# Fitting a helical minibinder to a DUF1488 family protein

The target, a DUF1488 family protein from Burkholderiaceae, posed a problem of mixed chemistry. Its site combined aromatic and aliphatic side chains with exposed loop backbone and a scattering of charges, many of them glutamates. A binder at such a site has to cover the nonpolar surface while leaving polar groups with either water or a new partner. Every structure and binding effect described here was predicted by computation rather than measured.

Target sequence: MIMFDGVIVAAEWFDEKRYGEYRGNGMTPQQAQAWVNAVELTEIFQGISLEKAKEFAYFIARLWDEAIKQNFPDEVTRASVVLEADLGEVFVTIGEFSD

Starting binder, 72 residues: SNSRLRLSDKEQDERFIKVLEDMFKQFKAKGSKEELEELKSLVKGAVKYSPAFYNESSPSGKKLIQEVINAN

Here is the predicted structure of the unmutated complex.
């Protein structure tokens, strides 16, 4: 993970062009952060129960929180698990989608 | 209007494989048997309930998934 535009992004797949598309669409750096880092467990594991997808998402989030604490000790940003129950979707990301 | 900004299924699969690889390398380097067994259990469950994820993975992705499942 690296710092870009004041936010933590996953270096393994960070695409500056895609980040720019989110910002150009009116997203704040915080919103763009959540979208560029997102992993949708229920899309990857089609047919998996929401409960199993949540288990995997929380496992990833725990590890990402440890890495954030080690690499960016002054940052308050953490990983988050997002449940879109109406759509049956489970995400894990670094940052939080806008409310 | 944000629907075209969502990641494709292929992009999501590629992100997950990179996450899996990173976790596996970290746990092996730490020698953490507990973390390796937790990861192994999660991956076995995921492959069992979503065989297409494994079957449609690249050769390197399939190799990684097998290495995780068979880790001691």
């Amino acid at each position: 993970m690296i710092m870009f535009d004041g936010v933590i992004v996953a270096a393994e797949w960070f695409d500056e062009k895609r980040y720019g598309e989110y910002r150009g669409n009116g997203m704040t750096p915080q919103q763009a952060q959540a979208w560029v880092n997102a992993v949708e467990l229920t899309e990857i594991f089609q047919g998996i129960s929401l409960e199993k997808a949540k288990e995997f998402a929380y496992f990833i989030a725990r590890l990402w929180d440890e890495a954030i604490k080690q690499n960016f000790p002054d940052e308050v940003t953490r990983a988050s698990v997002v449940l879109e129950a109406d759509l049956g979707e489970v995400f894990v990301t670094i940052g939080e989608f806008s409310d | 209007s944000n629907s075209r900004l969502r990641l494709s299924d292929k992009e999501q699969d590629e992100r997950f494989i990179k996450v899996l690889e990173d976790m596996f390398k970290q746990f092996k380097a730490k020698g953490s048997k507990e973390e390796l067994e937790e990861l192994k259990s999660l991956v076995k469950g995921a492959v069992k309930y979503s065989p297409a994820f494994y079957n449609e993975s690249s050769p390197s992705g399939k190799k990684l998934i097998q290495e995780v499942i068979n880790a001691n």

In the starting model, the binder met the target mainly through its first two helices, with help from its loops and third helix. Each design below was compared with its parent, meaning the best design up to that point.

## 1. Arg15Phe

Binder Arg15, in the first helix, lay against target Trp13 and hydrogen-bonded to the backbone of target Val36 and Ala38. Our calculations indicated that Arg15Phe disfavored complex formation, and the parent was kept.

The variant could not be placed reliably on the target, so its contacts were unknown. Phenylalanine can stack against tryptophan, but its side chain cannot donate hydrogen bonds to backbone carbonyls, which may explain the loss.

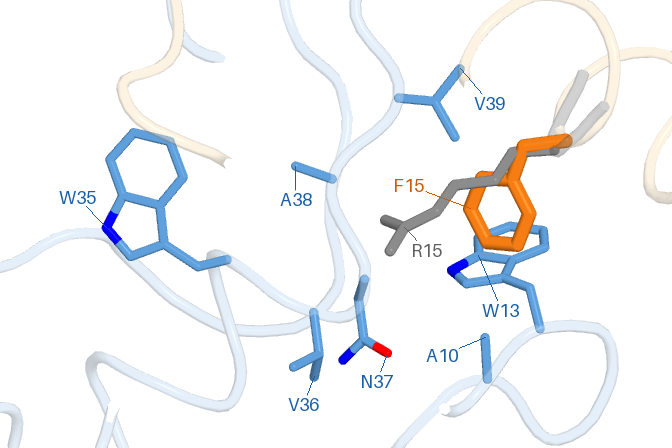
Arg15Phe, with the old side chain in gray, the new one in orange, and target residues including Trp13, Val36 and Ala38 in blue. Each close-up shows one of several predicted models, with close polar atoms joined by dashes; the text follows the consensus of the predictions, so the two can differ.

## 2. Arg15Leu

The same arginine, with its contact to target Trp13 and its bonds to target backbone, was next replaced by leucine. In the prediction, Arg15Leu seemed to hurt binding, so Arg15 stayed.

Again, no trustworthy arrangement of the complex emerged. That both an aromatic and an aliphatic replacement fell short suggested that nonpolar contact could not stand in for arginine's polar tip.

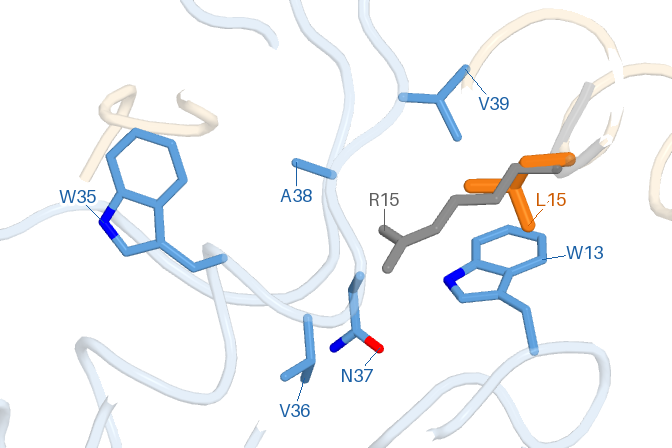
Arg15Leu beside target Trp13 and the stretch from Trp35 to Val39.

## 3. Val19Leu

Binder Val19, one turn further along the first helix, touched target Trp13 and Ile60. Val19Leu was predicted to make the binder bind far better, and this design became the parent.

Leucine kept both partners and also reached target Trp64. Its extra carbon probably filled nonpolar space that valine had left open. Elsewhere, binder Arg6, Lys18 and Met23 lost touch with target Trp35, Glu12 and Ile60, respectively, and binder Glu11 came near the similarly charged target Asp15. The deeper fit apparently outweighed any cost of these shifts.

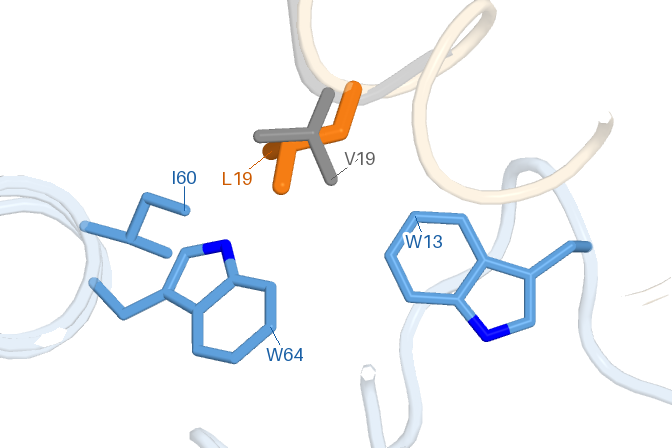
Val19Leu among target Trp13, Ile60 and Trp64.

## 4. Leu39Ile

In the new parent, binder Leu39 in the second helix rested against target Phe56 and Phe59. Following Leu39Ile, the complex was computed to be much less stable, and the mutation was dropped.

The modelled placement was too uncertain to interpret. Isoleucine has the same composition as leucine but branches closer to the backbone, so shape was the likely difficulty, either against the target's rings or within the binder's own fold.

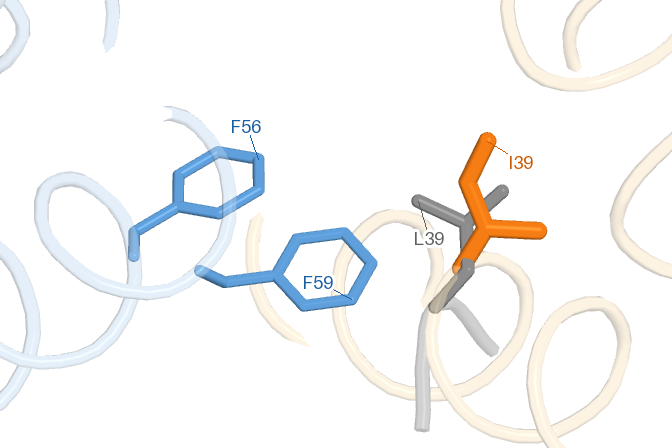
Leu39Ile with target Phe56 and Phe59.

## 5. Arg4Lys

Binder Arg4, in the N-terminal loop, had no persistent contact with the target. Our calculations indicated that Arg4Lys was roughly neutral toward complex formation, leaving the parent unchanged.

Lysine only grazed target Arg18. Exchanging one flexible, positive side chain for another presumably mattered little at a position so loosely engaged in this parent.

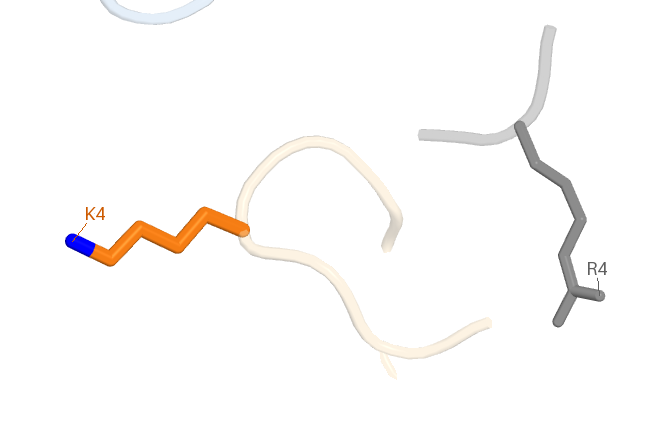
Close-up of Arg4Lys in the binder.

## 6. Ala46Ile

Binder Ala46, in the second helix, set its methyl group against target Phe45. Ala46Ile appeared to hurt predicted binding severely, and alanine was retained.

No dependable model of this complex was obtained. Where alanine already reaches the target there may be little spare room, and a larger, branched side chain could have held the surfaces apart.

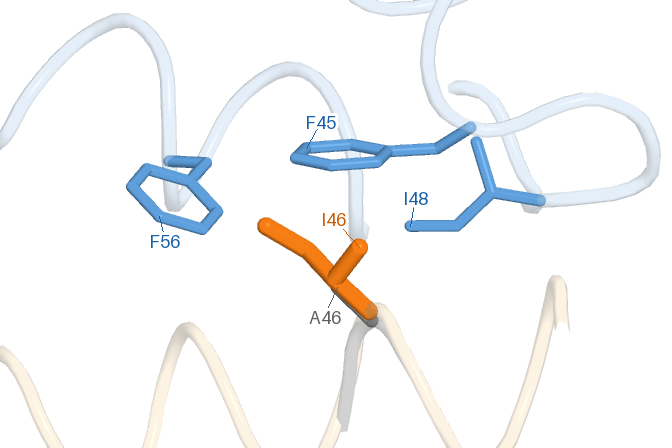
Ala46Ile near target Phe45, Ile48 and Phe56.

## 7. Leu19Lys

Binder Leu19 sat among target Trp13, Ile60 and Trp64. With Leu19Lys, the binder was expected to bind far worse, so leucine remained.

The variant's position on the target was unresolved, but burying lysine's charge among nonpolar groups would cost it water without supplying an opposite charge. Together with the valine comparison, this suggested that position 19 needed both reach and hydrophobicity.

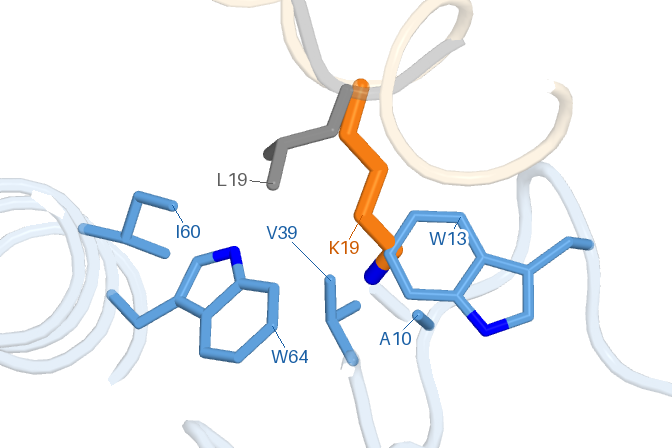
Leu19Lys with target residues including Trp13, Ile60 and Trp64.

## 8. Asp13Leu

Binder Asp13, in the first helix, made only glancing contact with target Ile44. Following Asp13Leu, the modelled complex was about equally stable, and the parent stood.

Leucine likewise just brushed Ile44. Binder Gln12 gained contact with that target residue, and binder Glu11 was no longer close to target Asp15. The new side chain probably buried too little surface to be useful.

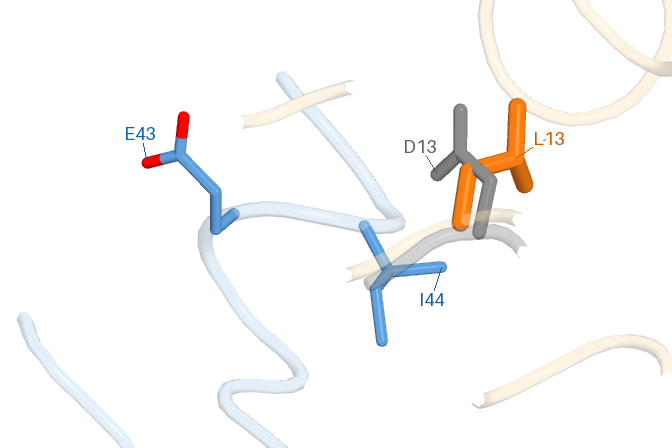
Asp13Leu beside target Glu43 and Ile44.

## 9. Ser3Pro

Binder Ser3, in the N-terminal loop, had no regular partner on the target. Ser3Pro seemed not to matter for computed binding and was not carried forward.

Proline made a marginal contact with target Trp35. Its ring restricts the backbone, but any stiffening this near the chain's end apparently offered little.

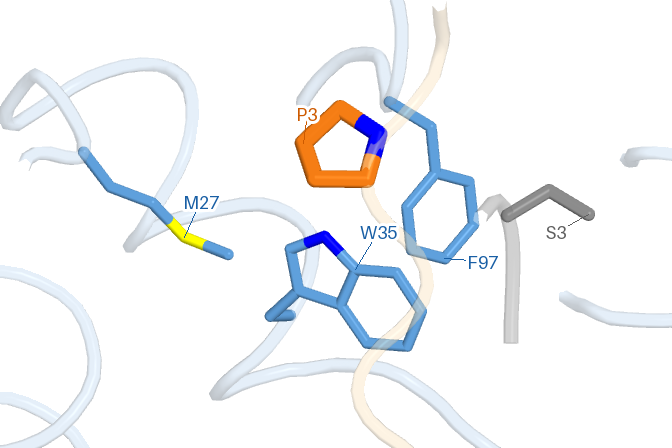
Ser3Pro with target Met27, Trp35 and Phe97.

## 10. Arg15Leu with Leu19 present

In the parent carrying Leu19, binder Arg15 still touched target Trp13 and bonded to the backbone of target Val36 and Ala38. Here Arg15Leu was predicted to make binding far worse, and arginine was kept.

This time the contacts could be read: leucine still met Trp13, but the hydrogen bonds were gone. Binder Phe16 also lost target Leu41, and binder Leu39 lost target Phe56. New contacts from binder Arg6 to target Phe91, and from binder Tyr49 to target Ile48 and Lys52, did not compensate. This supported the inference that arginine's hydrogen bonds helped seat the binder.

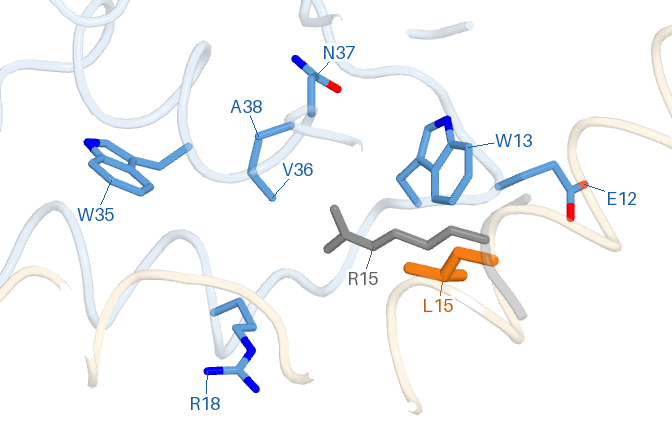
Arg15Leu with target residues including Trp13, Val36 and Ala38.

## 11. Phe27Ile

Binder Phe27, late in the first helix, leaned on target Phe59 and Leu63. Our calculations indicated that Phe27Ile favored complex formation, and it joined Val19Leu in the parent.

Isoleucine preserved both contacts. Nearby, binder Met23 regained target Ile60, while binder Gln26 now touched target Leu63 and hydrogen-bonded to its backbone. The smaller side chain may have let its neighbors settle closer to the target.

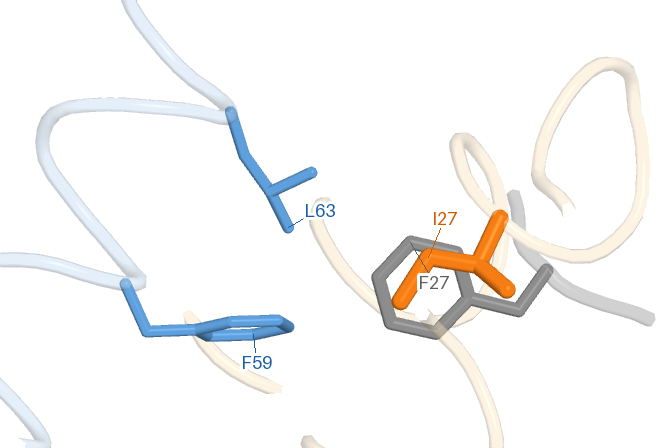
Phe27Ile against target Phe59 and Leu63.

## 12. Arg6Gly

Binder Arg6, in the N-terminal loop, formed salt bridges with target Glu40 and Glu89 in this parent. Arg6Gly seemed to help predicted binding and was carried forward.

The backbone of Gly6 hydrogen-bonded to target Arg18, and binder Arg4 took over the salt bridge to Glu89. Binder Leu5 left target Tyr22 for target Ala38 and Phe91, while binder Asp9 stopped pressing against target Glu43, although their charges stayed close. Glycine's backbone freedom plausibly allowed a better arrangement of the whole loop.

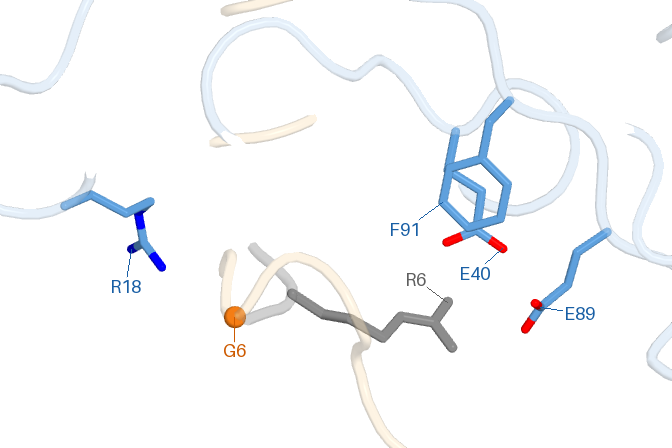
Arg6Gly with target Arg18, Glu40, Glu89 and Phe91.

## 13. Gly45Asp

Binder Gly45, in the second helix, made no lasting contact with the target. Following Gly45Asp, the predicted stability of the complex was about the same, and glycine stayed.

Aspartate formed a salt bridge with target Lys52. Surface charges are already well hydrated, so pairing them may have returned little more than it cost.

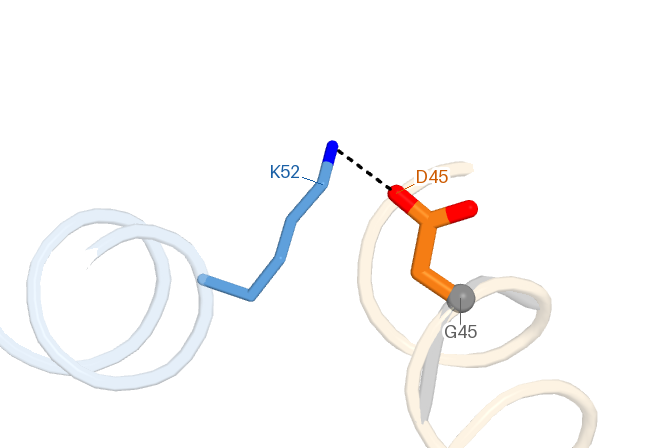
Gly45Asp beside target Lys52.

## 14. Asp13Arg

Binder Asp13 still only skimmed target Ile44. Our calculations indicated that Arg in its place was essentially neutral toward complex formation, so the parent was retained.

Arginine found no consistent partner, and the hydrogen bond from binder Gly6 to target Arg18 disappeared. With acidic, nonpolar and basic residues faring alike, position 13 appeared to contribute little.

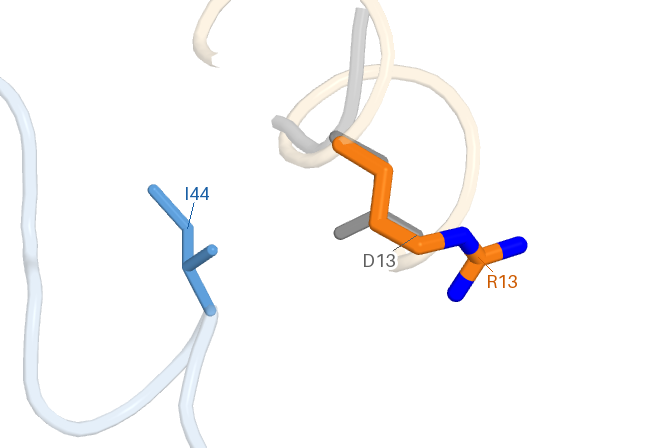
Asp13Arg near target Ile44.

## 15. Val43Ile

Binder Val43, in the second helix, lay just within reach of target Phe56. Val43Ile seemed to make little difference to modelled binding and was not adopted.

Isoleucine made fuller contact with Phe56. The contacts did not explain why this brought no advantage.

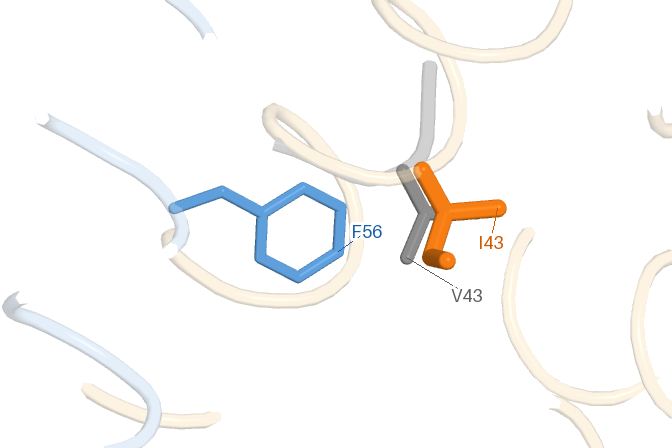
Val43Ile with target Phe56.

## 16. Lys18Leu

Binder Lys18, in the first helix, lay along target Glu12 and hydrogen-bonded to its backbone. With Lys18Leu, the binder was predicted to bind about as well as before, and lysine was kept.

Leucine held the contact without the hydrogen bond, while binder Ser1 gained a hydrogen bond to target Glu43. Either these changes offset each other or, perhaps, neither counted for much.

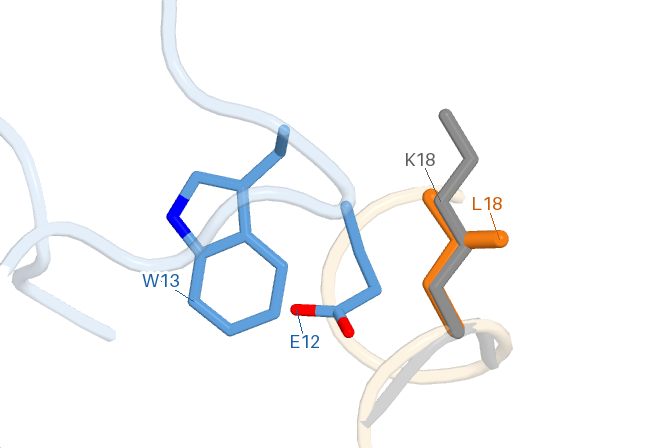
Lys18Leu beside target Glu12 and Trp13.

## 17. Asp22Val

Binder Asp22, in the first helix, touched target Glu12, bringing negative charges together. Following Asp22Val, the computed complex was about as stable as that of the parent, which was retained.

Valine maintained the contact and removed the like-charge pairing. Water may already have screened the repulsion, leaving little to gain.

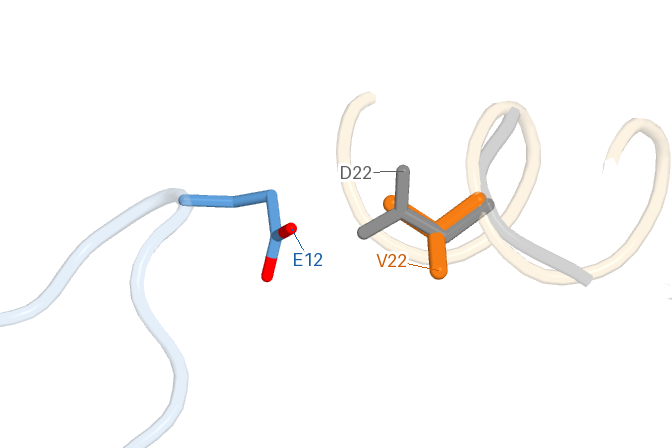
Asp22Val next to target Glu12.

## The best design

Design 12, carrying Arg6Gly/Val19Leu/Phe27Ile, ranked highest. Its interface was modelled with confidence, and it was predicted to bind far better than the starting binder.

Final sequence: SNSRLGLSDKEQDERFIKLLEDMFKQIKAKGSKEELEELKSLVKGAVKYSPAFYNESSPSGKKLIQEVINAN

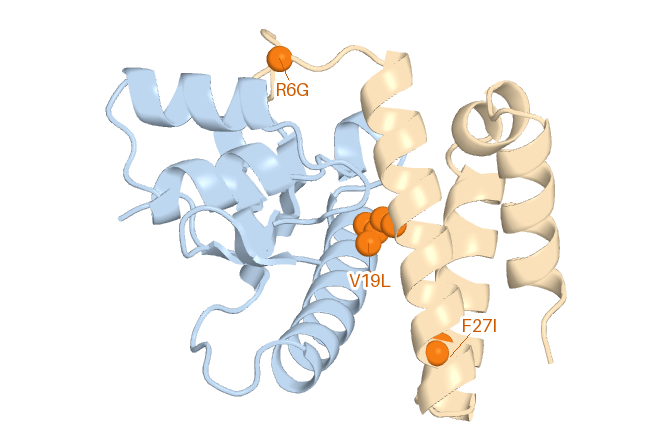
The whole final complex, with the target in pale blue, the binder in pale orange, and Arg6Gly/Val19Leu/Phe27Ile as orange spheres.

## What this target wants from a binder

The predictions favored a closely fitted nonpolar core with a polar anchor. On the binder, that meant leucine at 19 to reach target Trp13, Ile60 and Trp64, leucine at 39 against target Phe59, and a small alanine at 46 against target Phe45. Arginine was preferred at 15, probably because it could both cover target Trp13 and bond to target backbone at Ala38. Binder Phe16, Met23, Leu42 and Phe53 completed the modelled core, though none was varied.

Toward the edges, the predictions favored isoleucine over phenylalanine at binder position 27 and glycine over arginine at 6, both apparently helping neighboring residues engage. The mutations tried at binder positions 3, 4, 13, 18, 22, 43 and 45 made little difference, even when they added a salt bridge or removed a repulsion.

The changes to avoid, according to the predictions, were a nonpolar replacement for binder Arg15, a charged lysine or shorter valine at 19, branching next to the backbone at 39, and the bulk of isoleucine at 46.